The target is TIGR02266 family protein from Myxococcia, shown as a sequence that may be one domain of it: MTENPRDRRRHRRVPFDRPCWCEGDRLTLYVHFANAAEGGAFLRTAITLDVGQRARLAWYSPEIGDEVVAEVEVVWRAESPAAGRPRGMGLRFLSFEKNGDRFLDVLRRVEPTLEDPS
The first baseline is a 78-residue minibinder: MSLIERIKEAARKLGMKLKAFEDLGGDEALIIFEDKDHQYALAISIKFAEELFKENGWKNKEELLKALKARNRRARKQ

Folding the sequences together gives this model.
């Protein structure tokens, strides 16, 4: 159980504009990511799954040159049509069916570069 | 025939219902098909929608979904 607040200082979210497939129980989406992190991603979509629903998320990663496939859970929804803010849903990665380690390595390399801590 | 009418016809041929066609801005559209109790929602450009729905349509929904997935791979490999 990860209870250390410092170590839980969330993964940095990077811009990540890619098309993806999100297959839920009664809804299949072909939409774009807006951002991604080691623990999850945000999809821009006007229609969403419900919080707590699980789905299969799949996309090509140019950095890997192959498909990445993950099981995800919807953890929140942005349904407010605020000006300049896209509607969508936040997803948590539960597990990776394909190329998860490669994808996480790509994200980690971006995170250290963007953060640049001393 | 307008793009919306072609999409409706394609849905009918596939045994699905066009549930929504919405302008998302930026020449993008949201297209929602409904098949019984399952929805397929596509957020794609109008140009891509024109190409996807310009011909005789698709024989079944699995072929349409495969074509969408193949486009992603082909765009990367091309």
């Amino acid at each position: 159980m990860t209870e250390n607040p410092r170590d839980r200082r969330r993964h940095r979210r990077v811009p990540f504009d890619r098309p993806c497939w999100c297959e839920g129980d009664r809804l299949t989406l072909y939409v774009h990511f807006a951002n991604a992190a080691e623990g999850g991603a945000f999809l821009r979509t006007a229609i969403t799954l419900d919080v707590g629903q699980r789905a299969r998320l799949a996309w090509y990663s140019p950095e890997i040159g192959d498909e990445v496939v993950a099981e995800v859970e919807v953890v929140w929804r942005a349904e407010s049509p605020a000006a300049g803010r896209p509607r969508g849903m936040g997803l948590r990665f539960l597990s990776f069916e394909k190329n998860g380690d490669r994808f996480l390595d790509v994200l980690r390399r971006v995170e250290p570069t963007l953060e640049d801590p001393s | 025939m307008s793009l919306i009418e072609r999409i409706k016809e394609a849905a009918r041929k596939l045994g699905m219902k066009l549930k929504a066609f919405e302008d998302l801005g930026g020449d993008e559209a949201l297209i929602i098909f409904e098949d019984k109790d399952h929805q397929y929602a596509l957020a794609i450009s109008i140009k891509f929608a024109e190409e996807l729905f310009k011909e005789n349509g698709w024989k079944n929904k699995e072929e349409l979904l495969k074509a969408l997935k193949a486009r992603n791979r082909r765009a990367r490999k091309q």
Every structure here is a computed model, and every change in binding is judged by a structure prediction model's score for the interface, not by a lab measurement.

Problem: A43 sits on the binder's strand 3, where its backbone hydrogen-bonds with the target's Y30. What does the mutation A43I do?

Solution: The design is superior by the score and becomes the baseline. I43 keeps the backbone pairing, and its side chain now packs against the target's V31, T45 and A46. The likely reason is size: isoleucine offers more nonpolar surface than alanine.

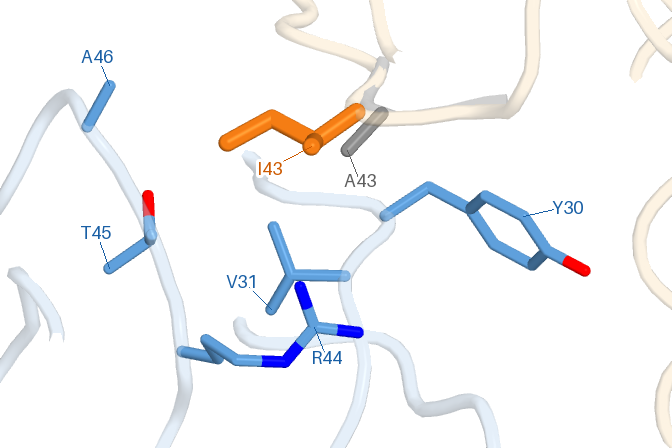
A43I in close-up, with the old side chain in gray, the new one in orange and the target's Y30, V31, R44, T45 and A46 in blue. Throughout, dashed lines are the polar contacts of just the one model drawn; the text goes by what most predictions agree on, which may be fewer bonds.

Problem: Take A41Y, K69R and R73K together. On strand 3, A41 pairs through its backbone with the target's T28 and Y30. On helix 3, K69 has no steady target contact, and R73 packs on Y60. Is the trio an improvement?

Solution: It is predicted to be deleterious, so the baseline stays. Yet Y41 reaches the target's L29, V31 and I47, R69 packs on W21 and forms a salt bridge with E67, and K73 remains on Y60. The pose shifts, and the binder's E28 loses its salt bridge with the target's R44. These contacts don't settle the cause, nor which mutation is responsible.

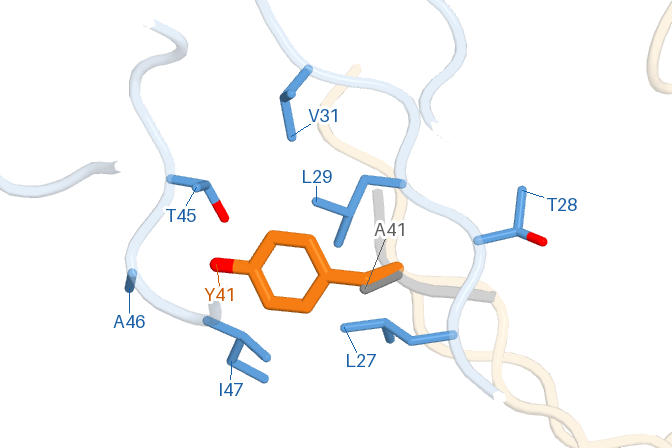
A41Y in close-up, beside the target's L27, T28, L29, V31, T45, A46 and I47.

Problem: E28, on strand 2, forms a salt bridge with the target's R44, while L68, on helix 3, packs on W21 and Y30. What follows from E28N with L68Y?

Solution: By the score the design is inferior, and the baseline is kept. Y68 still covers W21 and Y30, but N28 has no steady target contact and the pose shifts. Asparagine carries no charge to pair with R44, which may contribute; the two mutations are not separated.

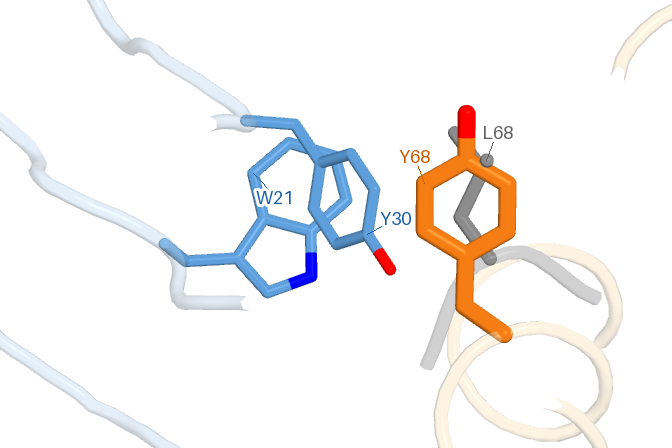
L68Y in close-up, with the target's W21 and Y30.

Problem: H38 packs on the target's R26 and L27, and its side chain hydrogen-bonds with T28 and with the backbone of D25. Its strand neighbor A41 pairs with T28 and Y30. How does the design fare with H38Q and A41R?

Solution: The pair is predicted to be strongly deleterious, and the baseline stands. The model no longer places the binder reliably, so there are no new contacts to read. One possible cause is the charge of R41 near nonpolar L29 and I47, but H38Q could equally be at fault.

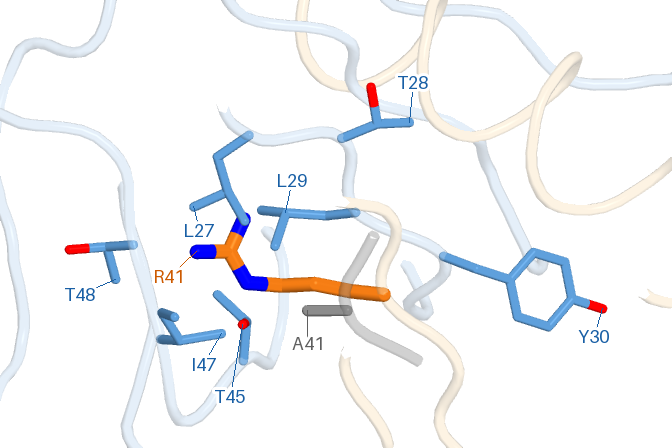
A41R laid onto the earlier design's pose, near the target's L27, T28, L29, Y30, T45, I47 and T48.

Problem: Now A41Y comes with Q39I. Both positions are on strand 3: Q39 pairs through its backbone with the target's R26 and T28, and A41 with T28 and Y30. Better or worse?

Solution: This design is superior by the score and becomes the baseline. Both backbone pairings survive. I39 adds packing on L27; Y41 packs on L29, V31, T45, A46 and I47, and its side chain hydrogen-bonds to the backbone of A46. The pose shifts, K69 gains a salt bridge with the target's E23, and E28 loses its own with R44. The added nonpolar and aromatic surface probably helps, though the two mutations' shares are unknown.

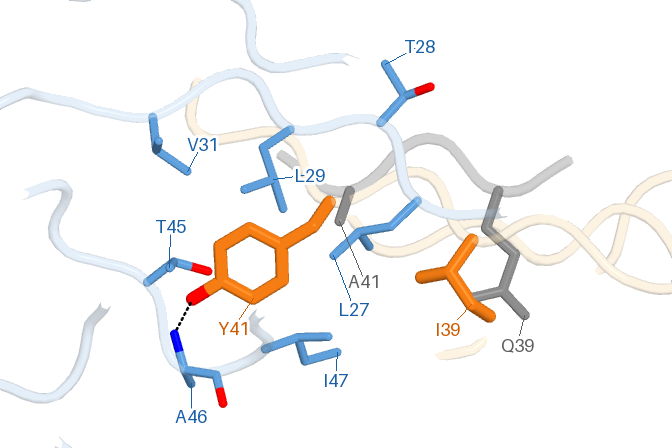
A41Y and Q39I in close-up, with the target's L27, T28, L29, V31, T45, A46 and I47.

Problem: Three helix 3 mutations arrive together: L68I, K69R and R73K. L68 packs on the target's W21; K69 does too, and forms a salt bridge with E23; R73 packs on Y60. What is the combined effect?

Solution: The design is far inferior by the score, so the baseline is unchanged. I68 stays on W21, R69 forms salt bridges with both E23 and E67, and K73 now packs on E67 instead of Y60. Nothing in these contacts explains so large a drop.

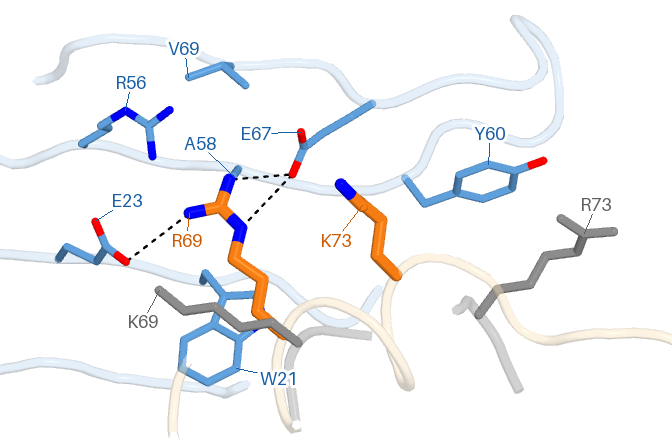
K69R and R73K in close-up, with the target's W21, E23, R56, A58, Y60, E67 and V69.

Problem: I43 pairs through its backbone with the target's Y30, I44 packs on that same tyrosine, and R73 packs on Y60. What happens with I43T, I44V and R73L?

Solution: Together they are predicted to be highly deleterious, and the baseline remains. The pose shifts, and none of the three new residues keeps a steady target contact. Threonine and valine are smaller than isoleucine, which may loosen the strand's hold, but the trial cannot divide the blame.

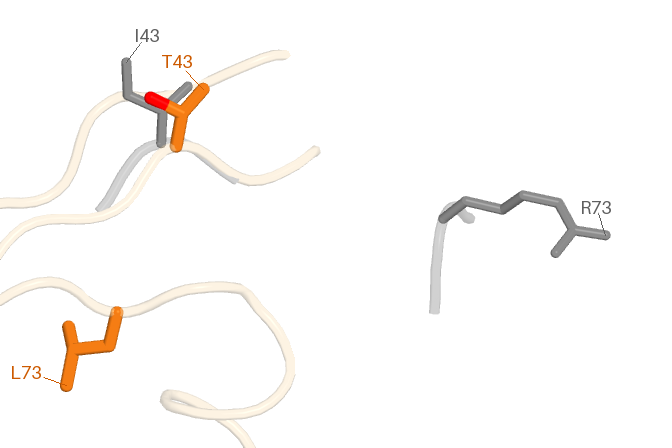
R73L and I43T, with the old binder laid onto the new pose and no target residue close enough to be drawn.

Problem: R73 packs on the target's Y60 from helix 3. What does R73K do by itself?

Solution: The mutation is predicted to be neutral, and the baseline is retained. K73 also packs on Y60. Both side chains are long and positively charged, which probably makes them interchangeable here.

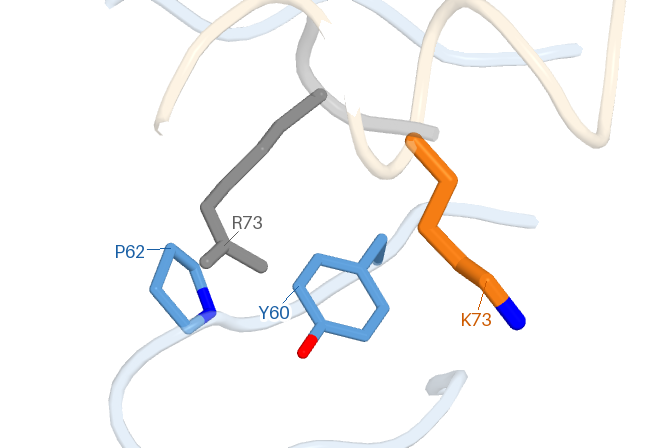
R73K in close-up, with the target's Y60 and P62.

Problem: D37, in the loop before strand 3, packs on the target's R26. I43 pairs with Y30. Can the design take D37Q and I43L?

Solution: Not according to the score: it is far inferior, and the baseline holds. L43 keeps the backbone pairing, and L68 even gains packing on Y30, but Q37 makes only marginal contact with R26. Losing a negative charge beside a positive one may matter, although I43L could share the effect.

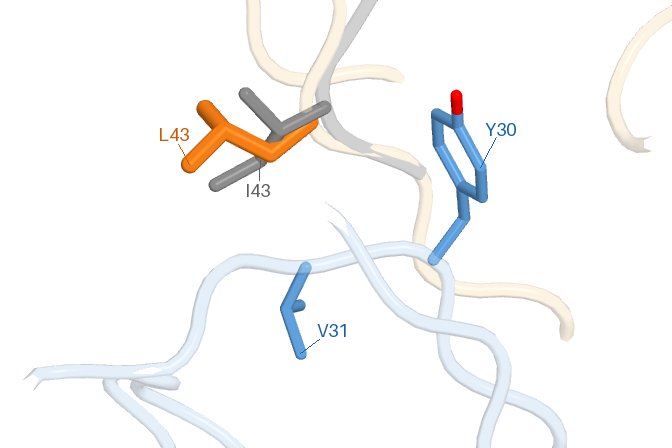
I43L in close-up, with the target's Y30 and V31.

Problem: N72 lies on helix 3 and makes only slight contact with the target's Y30. How much does N72G change?

Solution: A great deal: the mutation is predicted to be strongly deleterious, and the baseline stays. G72 has the same slight contact with Y30, while neighboring R73 loses its packing on Y60. Glycine has no side chain and tends to make helices more flexible, a plausible reason for the loss.

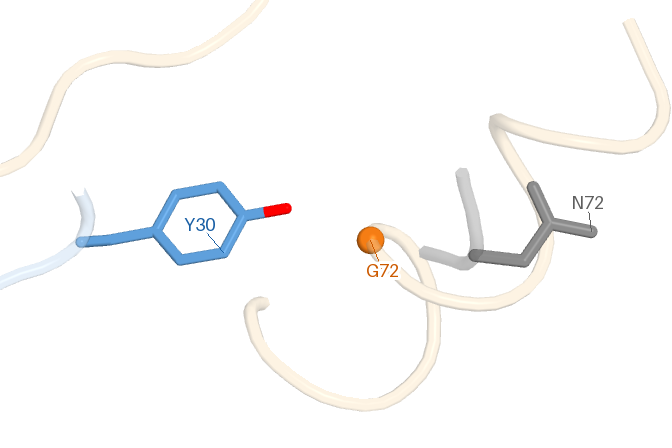
N72G in close-up, with the target's Y30.

Problem: Y41 packs on the target's L29, V31, T45, A46 and I47, and its side chain hydrogen-bonds to the backbone of A46. What does Y41F reveal?

Solution: The mutation is inferior by the score, so the baseline keeps its tyrosine. F41 retains the backbone pairing and the packing on L29, V31, A46 and I47, but loses T45 and the hydrogen bond to A46. Phenylalanine lacks tyrosine's hydroxyl, the likely reason.

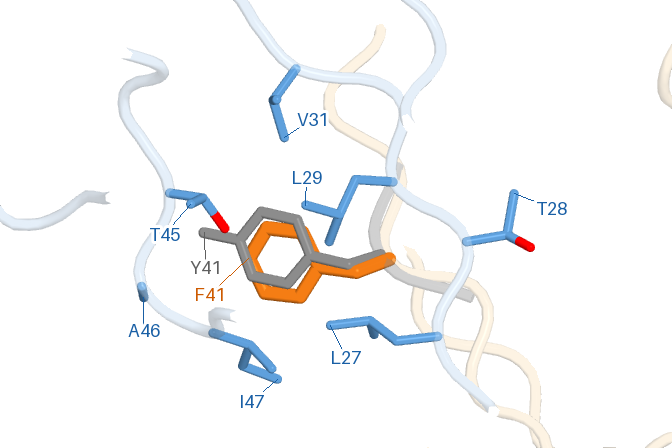
Y41F in close-up, with the target's L27, T28, L29, V31, T45, A46 and I47.

Problem: L68 packs on the target's W21 from helix 3. Does L68I alone matter?

Solution: It is predicted to be neutral, and the baseline is not replaced. I68 still packs on W21, although R73 loses Y60. Leucine and isoleucine are nonpolar and equal in size, which probably explains the tie.

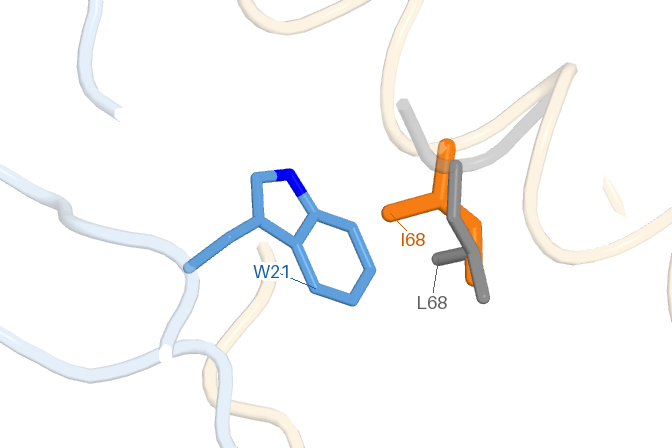
L68I in close-up, with the target's W21.

Problem: L68I returns, now with A75L. A75 is farther along helix 3 and has no steady target contact. Does the second mutation add anything?

Solution: The score barely moves, so the pair is neutral and the baseline stays. I68 packs on W21 as before, and L75 touches nothing on the target steadily. A larger side chain probably gains little where it meets no partner.

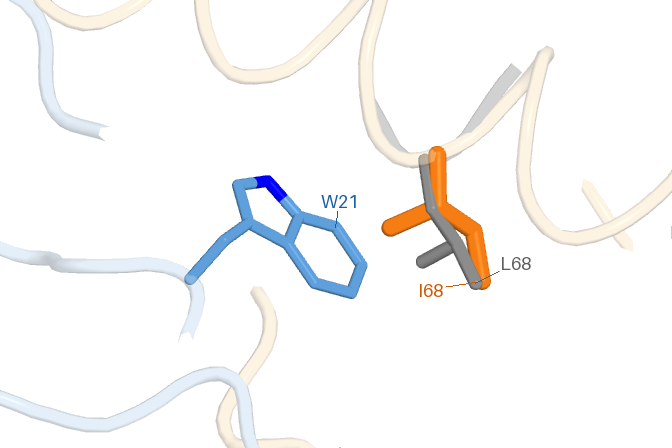
L68I, from the design that also carries A75L, with the target's W21.

Problem: Consider H38R, Y41F and I43E on strand 3. H38 packs on the target's R26 and L27 and hydrogen-bonds with T28; Y41 covers L29 through I47 and bonds to A46; I43 pairs with Y30. What is the result?

Solution: The design is far inferior by the score, and the baseline survives. R38 hydrogen-bonds to the backbone of G24, D25 and L27, and E43 to that of A46, yet F41 keeps packing only on L29 and I47. The pose shifts, and K69 loses its salt bridge with E23. Losing the tyrosine hydroxyl probably contributes, since Y41F is inferior alone; the rest cannot be apportioned.

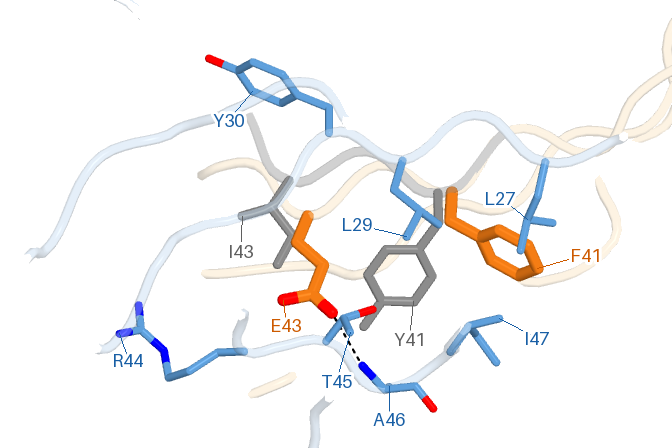
Y41F and I43E in close-up, with the target's L27, L29, Y30, R44, T45, A46 and I47.

Problem: H38 packs on the target's R26 and L27 and hydrogen-bonds with T28. What does H38E do alone?

Solution: It is predicted to be severely deleterious, and the baseline keeps its histidine. The model finds no dependable placement, so the new contacts are unknown. Glutamate lacks histidine's aromatic ring, which may be what this spot needs.

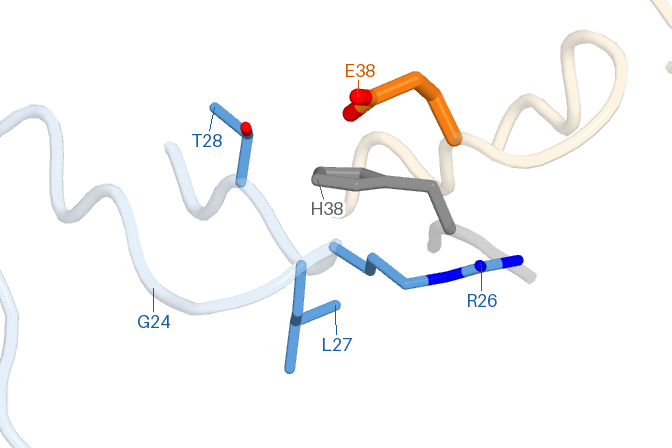
H38E in close-up, with the target's G24, R26, L27 and T28.

Problem: On helix 3, L68 packs on the target's W21, K69 packs there too and forms a salt bridge with E23, and R76 has no steady contact. What do L68I, K69R and R76M do together?

Solution: The trio is predicted to be beneficial and becomes the baseline. I68 packs on W21 and Y30. R69 stays on W21 and moves its salt bridge to E67, despite lying near the like-charged R56. M76 packs on R18, Y60 and P62. Methionine's long nonpolar side chain may help, but its share and that of K69R are not isolated.

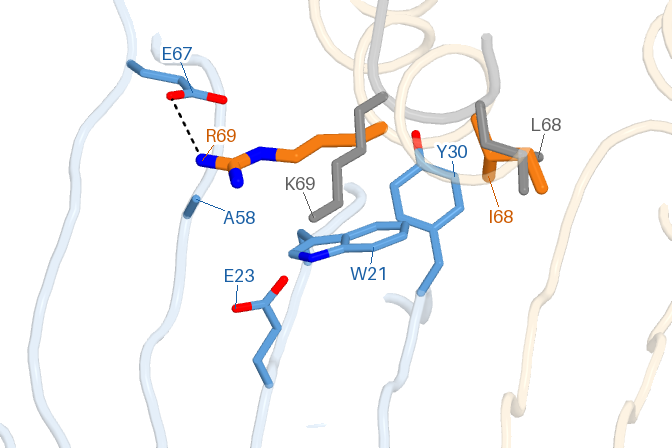
K69R and L68I in close-up, with the target's W21, E23, Y30, A58 and E67.

Problem: I43 pairs with the target's Y30; on helix 3, R71 and A75 make slight contact with Y30 and P19. What follows from I43A, R71K and A75L?

Solution: The design is inferior by the score, and the baseline stays. A43 keeps its backbone pairing, K71 and L75 have no steady target contact, and L42 loses its packing on Y30. Alanine's smaller side chain is a plausible cause, but the mutations are not separated.

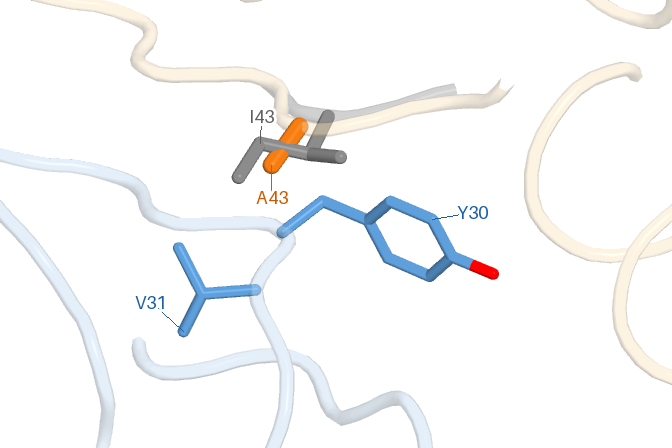
I43A in close-up, with the target's Y30 and V31.

Problem: E28, on strand 2, now makes only slight contact with the target's H32. What does E28M do?

Solution: The mutation is predicted to be neutral, so the baseline is unchanged. M28 has no steady target contact. There is probably little effect because there is little contact to lose.

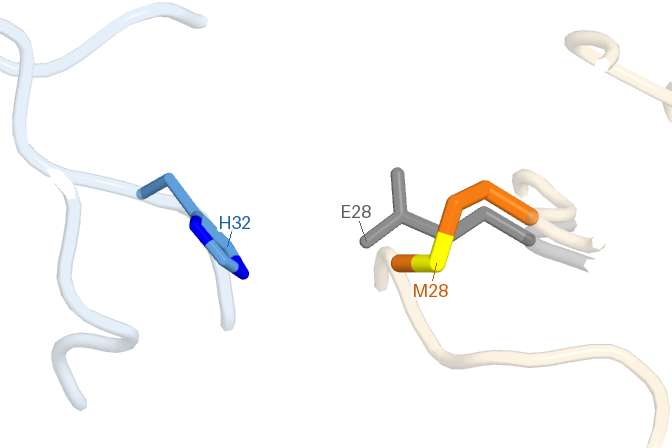
E28M in close-up, with the target's H32.

The last baseline, carrying Q39I, A41Y, A43I, L68I, K69R and R76M, is the best design overall, far superior to the starting one by the score: MSLIERIKEAARKLGMKLKAFEDLGGDEALIIFEDKDHIYYLIISIKFAEELFKENGWKNKEELLKAIRARNRRAMKQ

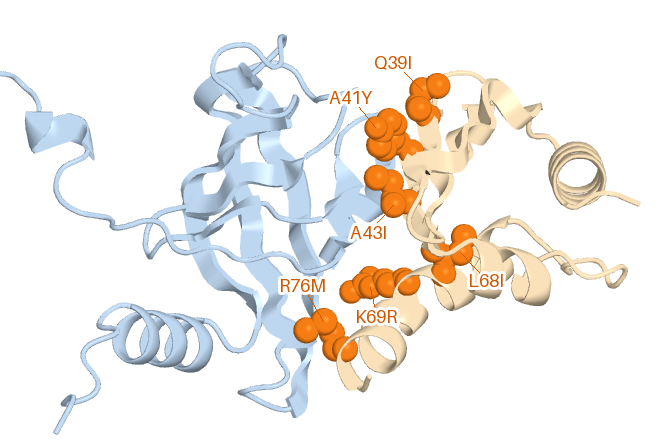
The whole final complex, with the target in pale blue, the binder in pale orange and the side chains that differ from the start as orange spheres.

What does this target want from a binder? The predictions favor a strand that pairs through its backbone with R26, T28 and Y30, beside a helix that covers W21 and Y60.

On the strand, position 41 wants tyrosine: its ring covers L29, V31 and I47, and phenylalanine alone is inferior. Position 43 favors isoleucine over alanine; threonine, leucine and glutamate appear only in losing combinations. Position 38 should stay histidine, since glutamate alone is severely deleterious, while glutamine and arginine fail only in company. Isoleucine at 39 suits L27, but its benefit is never separated from that of Y41. Aspartate at 37, beside R26, is a cautious keep.

On the helix, position 68 accepts leucine or isoleucine against W21. Position 73 accepts arginine or lysine near Y60. Position 69 suits a positive charge near E23 and E67, though arginine's advantage over lysine is unproven. Methionine at 76 adds contact with R18, Y60 and P62, but its credit is shared. Asparagine at 72 should stay.

The main things to avoid are glycine at 72, glutamate at 38 and the loss of the hydroxyl at 41. New contacts alone are no guarantee: several losing designs gain them too.